A minibinder against a metal-dependent hydrolase

The binder covers a surface of a metal-dependent hydrolase made of an arginine-rich loop, the strand that follows it and one face of a helix.

Target sequence: MGEQPLTIGSAAEPVVEIRRSARRRRTVSAYRDGDRIVVLVPARLTKTQERTLVAEMVDKVQARDRRLRPSDAQLAARGQDLSARYLGGLARPTSVRWVDNQRSRWGSCTPLDGTIRLSSRLQGMPEWVVDYVLLHELAHLLQPGHGKSFWTLLSGYPHLERARGFLEGVAHTDGSGESVADDEPDVEDAPAG

Starting binder: MSKEEAKEIMEEILHGEPDFIIILAEDAKDLMEQLKEEFGISEEELNEILKRKGIKIIIPKIQ

The two are predicted to dock like this:
Amino acid sequence: MGEQPLTIGSAAEPVVEIRRSARRRRTVSAYRDGDRIVVLVPARLTKTQERTLVAEMVDKVQARDRRLRPSDAQLAARGQDLSARYLGGLARPTSVRWVDNQRSRWGSCTPLDGTIRLSSRLQGMPEWVVDYVLLHELAHLLQPGHGKSFWTLLSGYPHLERARGFLEGVAHTDGSGESVADDEPDVEDAPAG
Amino acid sequence: MSKEEAKEIMEEILHGEPDFIIILAEDAKDLMEQLKEEFGISEEELNEILKRKGIKIIIPKIQ
């Protein structure tokens, strides 16, 4: 009891449960059940048929999930797109990832090694809010602090003020007070309401 | 395709709640005609049911 196979999927790969049914002849069905993907297949499939259909279903479920809950890879790709669109392609992080242990910050940037981290609390928020935080951290690769130069970098982003307001509202209910990535003592941040 | 197979497909569509379904058929046109015949629905009605339930059908040419 308590022993698990050492080679069951890593955090990067899904756990797949295959349920075979003798009564199924013409359908293969799949759904997400928590941290696993359940695939229901006819028991009469050859092993090759089963493998092919299961792989296709897993891919479909994962593609849908990536659209709804971006992975680190999707976040990094989105960051490249935002850098190209708004920062001239000059912000080139070495890594971008989601983190769970970041309660007082929506995002952070370590410019010396080019790492960007976004709080997983952003997952489920409107895409334009997530994009703002990501763009904000990308801009720190080019401009530390929150002076005029920094905000000029972001001035082309159409949802800038809307996203800031959204996050300030969330921080109010949460009691943390600020969305501060690599917090700086720059008092020229947007005026309080 | 047999009547039992058509019932399986419709049962999964109507009462299962999967995120995705693959239907194993040799010909999508034949599948749709047989489902219409067995259950007395138009292709448009069937497509509406699939949309309402959020079911996606993928008909690979396998076998």

The binder's first strand pairs with target residues Arg26 to Ala30, its first helix lies against the loop, and its second strand meets the target helix. All structures and binding changes here are a computational model's predictions, not observations. Each variant is compared with the parent, the best design so far, and every replacement is in the binder.

Problem: How does p.Ile9Lys + p.Leu24Arg, in the first helix and first strand, affect the starting design?

Solution: The modelled interface deteriorates sharply, leaving no reliable pose. In the parent, both residues lie against target Arg26, and Leu24 also touches target Leu53. Two new positive charges beside an arginine may be repelled, though their effects cannot be separated.

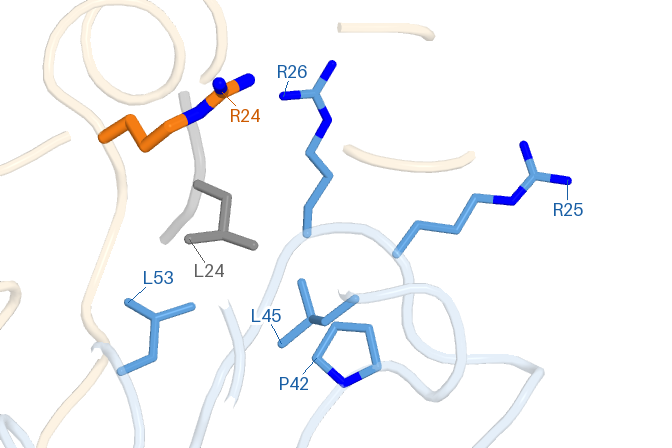
p.Leu24Arg overlaid on the parent's pose near target Arg26 and Leu53, with the old side chain gray, the new one orange and target residues blue. The close-ups each come from a single predicted structure, whose polar contacts are dashed; the discussion ignores those that don't recur across predictions.

Problem: What does p.Asp19Val do in the first strand?

Solution: It is expected to hurt, and the binder's placement becomes uncertain. Asp19 contacts target Tyr31, hydrogen-bonds to the backbone of target Arg32 and forms a salt bridge with target Arg64. Nonpolar valine probably suits these polar surroundings poorly.

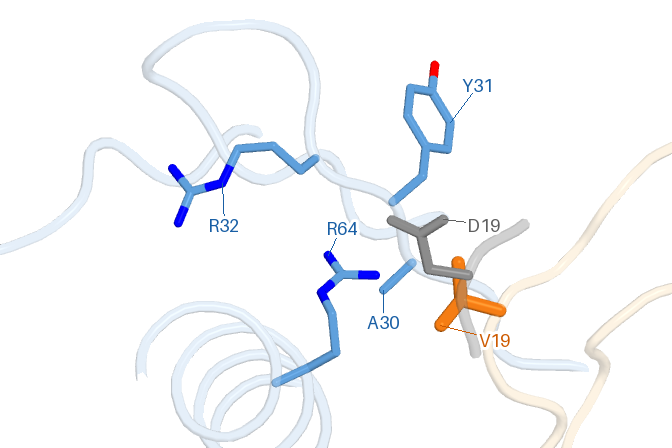
p.Asp19Val overlaid on the parent's pose, with target Tyr31, Arg32 and Arg64.

Problem: How does p.Glu12Met + p.Phe20Tyr fare?

Solution: It scores far below the parent, with no dependable predicted pose. Methionine cannot reproduce Glu12's salt bridge to target Arg24 and is a poor hydrogen-bond partner for target Ser29. Tyrosine adds a hydroxyl where Phe20 nestles among target Met57, Lys60, Val61 and Arg64. Either could be responsible.

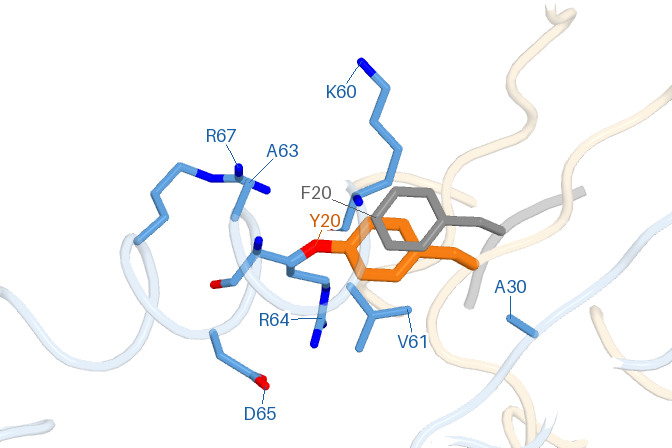
p.Phe20Tyr with target Lys60, Val61 and Arg64.

Problem: What about p.Glu12Met + p.Ile58Val?

Solution: The pair is predicted to destabilize the complex, whose arrangement is unresolved. Glu12's charge again disappears, while valine shortens a second-strand side chain resting on target Lys60. The shared methionine is suspect but is never tested alone.

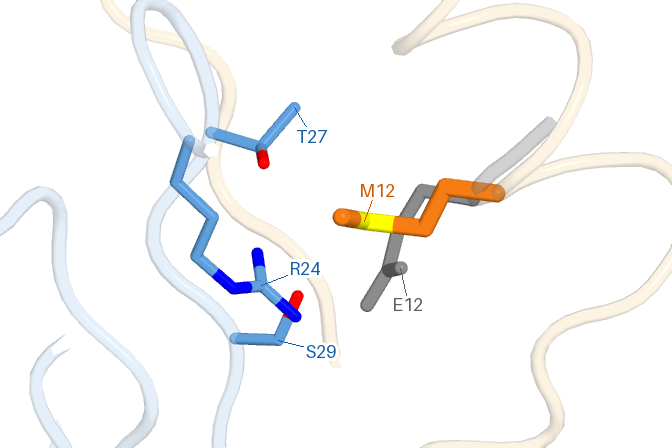
p.Glu12Met overlaid on the parent's pose, with target Arg24 and Ser29.

Problem: What follows from p.Glu5Gln + p.Glu8Arg in the first helix?

Solution: A large loss of binding is predicted, without a trustworthy pose. Glu5 forms a salt bridge with target Arg26, and Glu8 hydrogen-bonds to the backbone of target Arg25, Arg26 and Thr27. Neutralizing one acid and reversing the other's charge plausibly turns attraction to this loop into repulsion.

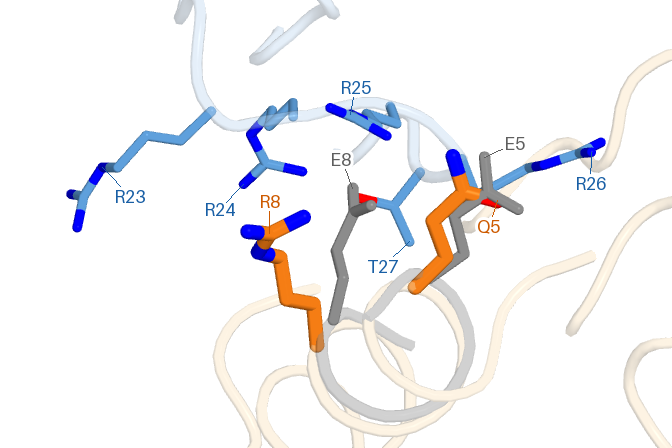
p.Glu5Gln + p.Glu8Arg overlaid on the parent's pose, with target Arg23 through Thr27.

Problem: How does the first strand respond to p.Phe20Leu + p.Leu24Phe?

Solution: The variant scores well below the parent, and the model cannot place it reliably. Leucine offers less surface than Phe20 to target Met57 and Val61, while phenylalanine adds bulk near target Arg26 and Leu53. This pairing cannot show which matters.

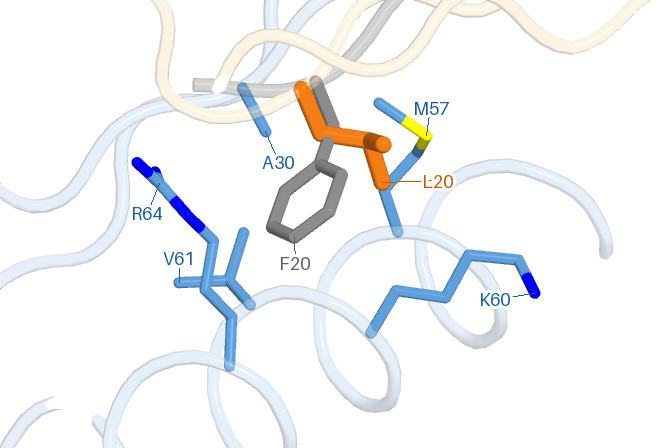
p.Phe20Leu with target Met57, Lys60, Val61 and Arg64.

Problem: What does p.Ala25Pro do at the end of that strand?

Solution: The modelled interface deteriorates and no clear pose emerges. Ala25 only grazes target Arg26, so contacts explain little. Proline may distort the backbone beside binder Leu24, which hydrogen-bonds to that arginine.

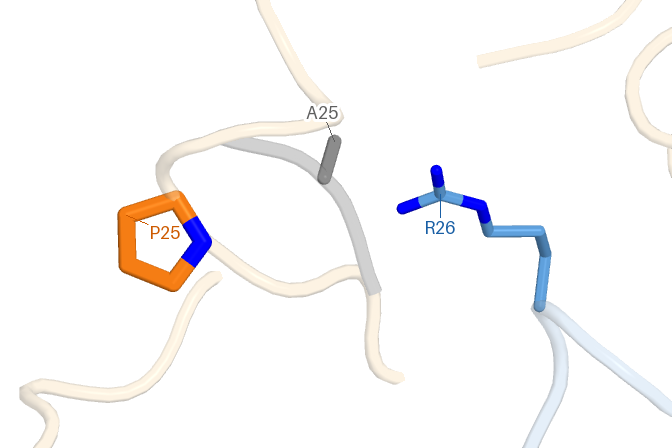
p.Ala25Pro overlaid on the parent's pose, with target Arg26.

Problem: Where does p.Glu8Gln + p.Ile21Tyr stand?

Solution: It is expected to hurt badly, and its position on the target is uncertain. Glutamine keeps Glu8's shape without the charge that should strengthen its hydrogen bonds to the loop. Tyrosine may also crowd target Thr27, which Ile21 touches.

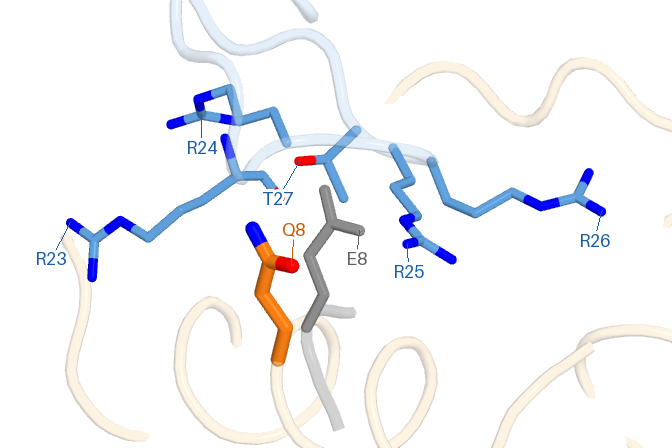
p.Glu8Gln overlaid on the parent's pose, with target Arg23 through Thr27.

Problem: What is the effect of p.Asp19Glu?

Solution: Predicted binding is essentially unchanged, so the parent stays. The longer acid keeps the backbone pairing with target Ala30 and the salt bridge to target Arg64. It gives up contacts with target Tyr31 and Arg32, apparently at little net cost.

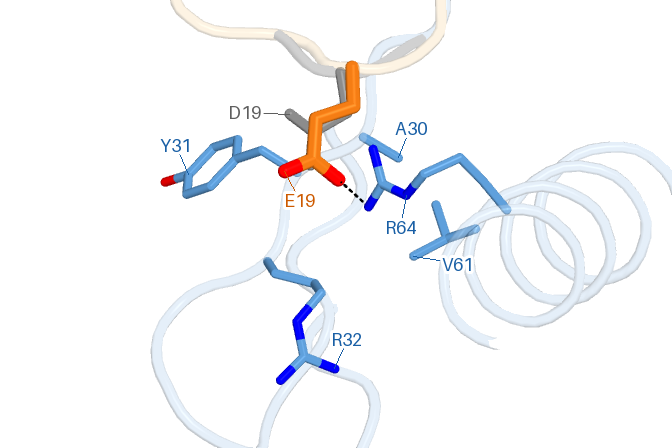
p.Asp19Glu with target Ala30, Tyr31, Arg32 and Arg64.

Problem: What happens with p.Glu8Gln + p.Asp19Val?

Solution: The complex is predicted to be strongly destabilized, with no settled pose. Acids facing the target loop and target Arg64 both disappear. The decline exceeds that of p.Asp19Val alone, suggesting that Glu8's charge matters in its own right.

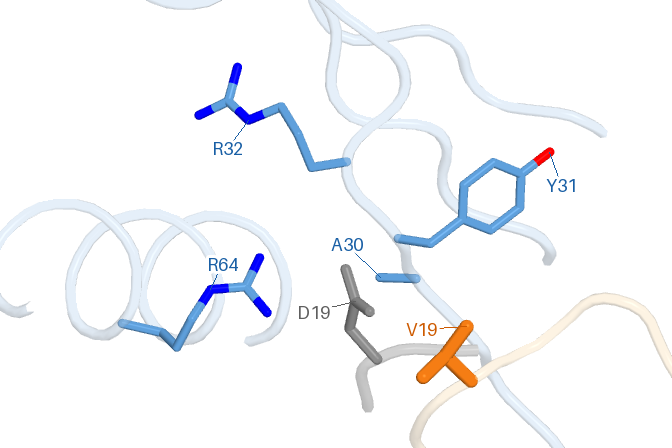
p.Asp19Val overlaid on the parent's pose, with target Ala30, Tyr31, Arg32 and Arg64.

Problem: How does p.Phe20Pro + p.Ile21Phe compare?

Solution: It scores below the parent, and the modelled strand pairing shifts. Proline lacks the amide hydrogen used in such pairing, and Pro20 now touches target Thr27. Phe21 pairs with target Val28 and reaches target Met57 and Lys60, Phe20's former partners. Binder Lys56 gains a salt bridge to target Glu56, but binder Glu5 and Glu8 lose loop contacts, which may outweigh it.

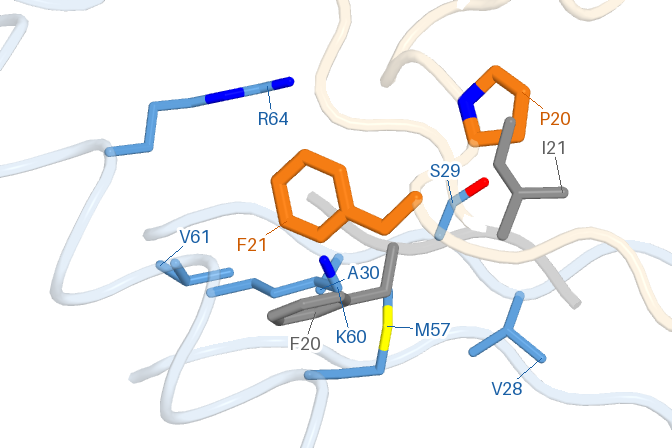
p.Phe20Pro + p.Ile21Phe with target Val28, Ala30, Met57 and Lys60, the old binder overlaid on the new pose.

Problem: What does p.Pro60Arg do in the second strand?

Solution: The modelled interface improves greatly, and this variant becomes the parent. Pro60 rested on target Leu53, whereas arginine forms a salt bridge with target Glu56. That attraction appears to outweigh the nearby positive charge of target Lys60.

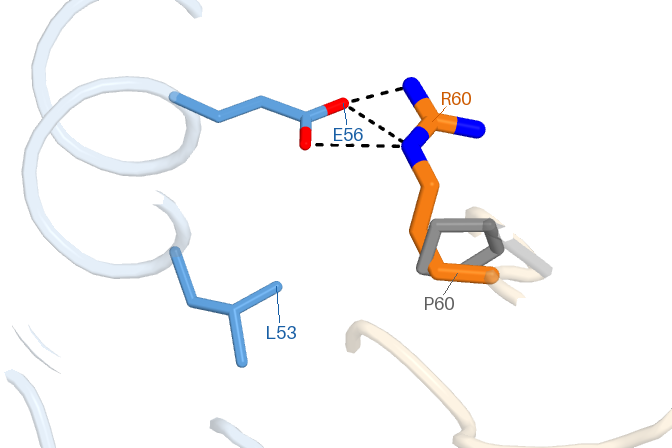
p.Pro60Arg with target Leu53 and Glu56.

Problem: How does this parent respond to p.Asp19Ser + p.Arg60Tyr?

Solution: The pair is expected to hurt considerably. Ser19 retains only the backbone pairing with target Ala30. Tyr60 touches target Leu53 but cannot form the salt bridge to target Glu56, which also loses contact with binder Ile22. Losing that bridge probably contributes, though serine may share the cost.

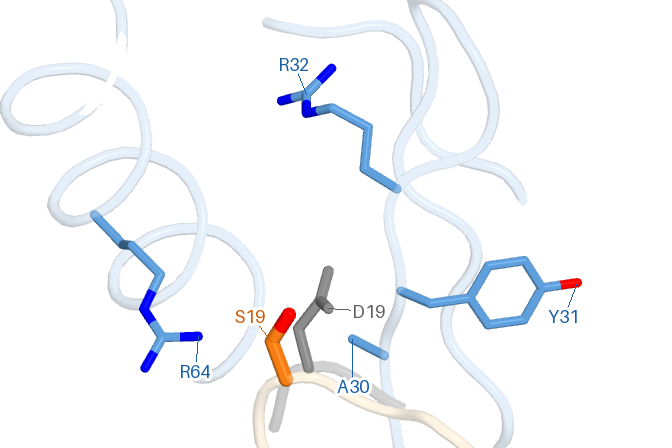
p.Asp19Ser with target Ala30, Tyr31, Arg32 and Arg64.

Problem: What comes of p.Glu5Asp + p.Pro18Ala, in the first helix and the following loop?

Solution: The pair is predicted to stabilize the complex, and both replacements are carried forward. Asp5 keeps the salt bridge to target Arg26 but no longer lies against target Arg25. Ala18 touches target Ser29 as proline did, and binder Glu17 gains contact with target Tyr31. A more flexible loop might allow this, but neither replacement can be credited alone.

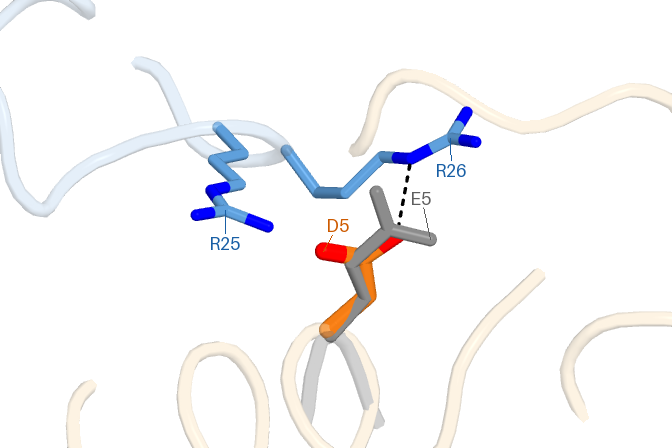
p.Glu5Asp with target Arg25 and Arg26.

Problem: What does p.Glu8Asp + p.Phe20Asn do?

Solution: The modelled interface deteriorates severely. Asp8 keeps the charge but makes no lasting target contact, probably because it is too short. Asn20 still pairs with target Ala30 and touches target Met57 and Lys60, but loses target Val61 and Arg64. Both losses may count.

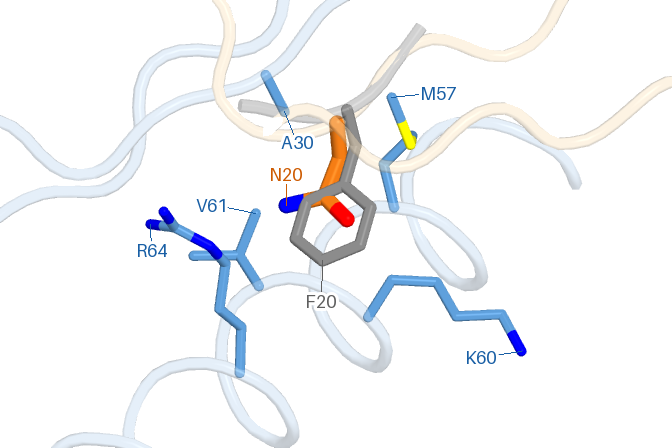
p.Phe20Asn with target Met57, Lys60, Val61 and Arg64.

Problem: How does p.Asp19Gln fare?

Solution: It scores level with the parent and is not kept. Glutamine retains contact with target Ala30, Tyr31 and Arg64, trading the salt bridge for a hydrogen bond to the backbone of target Arg32. Binder Ile22 loses contact with target Glu56. A polar side chain seems sufficient at position 19, even without charge.

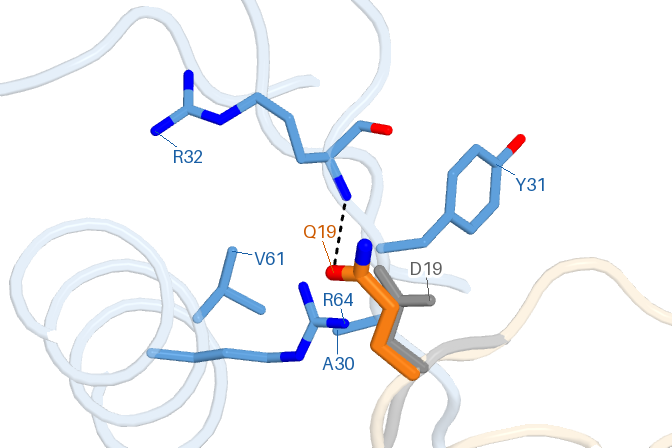
p.Asp19Gln with target Tyr31, Arg32 and Arg64.

Problem: What about p.Asp19Gln + p.Leu24Phe?

Solution: This combination is expected to help and becomes the parent. Gln19 behaves as before. Phe24 keeps leucine's backbone hydrogen bonds and packing with target Arg26 and adds target Val28 and Leu53, while binder Ile22 loses target Leu53 and Glu56. Since glutamine alone was neutral, the ring's wider hydrophobic contact probably supplies the gain. The earlier decline with p.Phe20Leu + p.Leu24Phe may therefore reflect the loss of Phe20, although that parent differed.

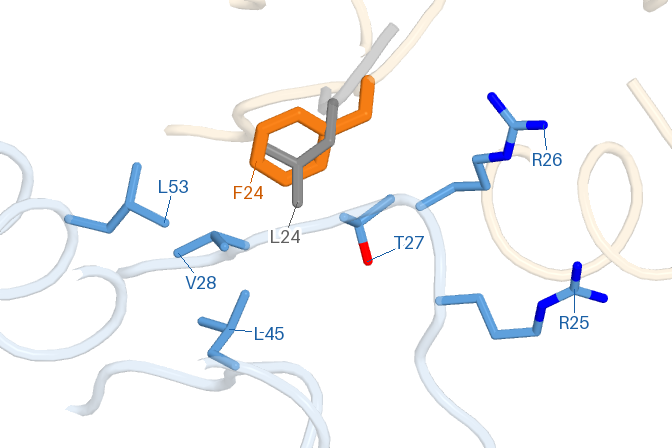
p.Leu24Phe with target Arg26, Val28 and Leu53.

The best design overall carries p.Glu5Asp + p.Pro18Ala + p.Asp19Gln + p.Leu24Phe + p.Pro60Arg. It scores far above the starting binder, with a confidently predicted interface.

Final binder: MSKEDAKEIMEEILHGEAQFIIIFAEDAKDLMEQLKEEFGISEEELNEILKRKGIKIIIRKIQ

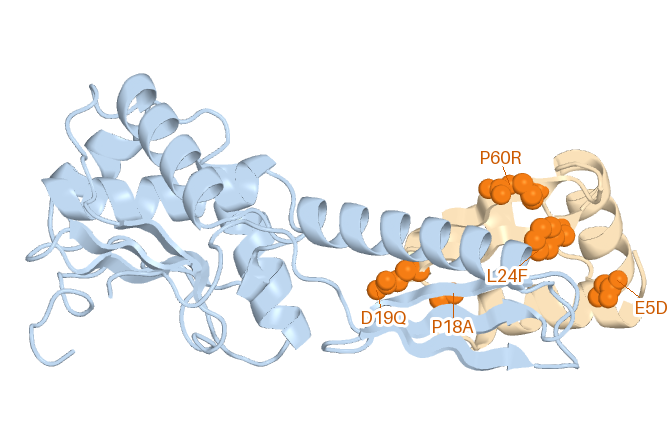
The final complex, with the target pale blue, the binder pale orange and side chains that differ from the start as orange spheres.

Against this target, the predictions favor acids facing the arginine-rich loop: aspartate at binder position 5 for target Arg25 and Arg26, glutamate at 8 to reach the loop backbone, and glutamate at 12 for target Arg24. They favor a regular strand paired with target Arg26, Val28 and Ala30, with phenylalanine at binder position 20 against target Met57 and Val61, and at 24 against target Val28 and Leu53. Binder position 19 accepts aspartate, glutamate or glutamine, while binder position 60 does best with arginine reaching target Glu56.

The predictions argue against positive charges facing the loop, neutralizing or shortening binder Glu8, valine at binder position 19, replacing binder Phe20, and proline in the pairing strand. Several of these cautions rest on paired replacements, so the individual costs remain uncertain.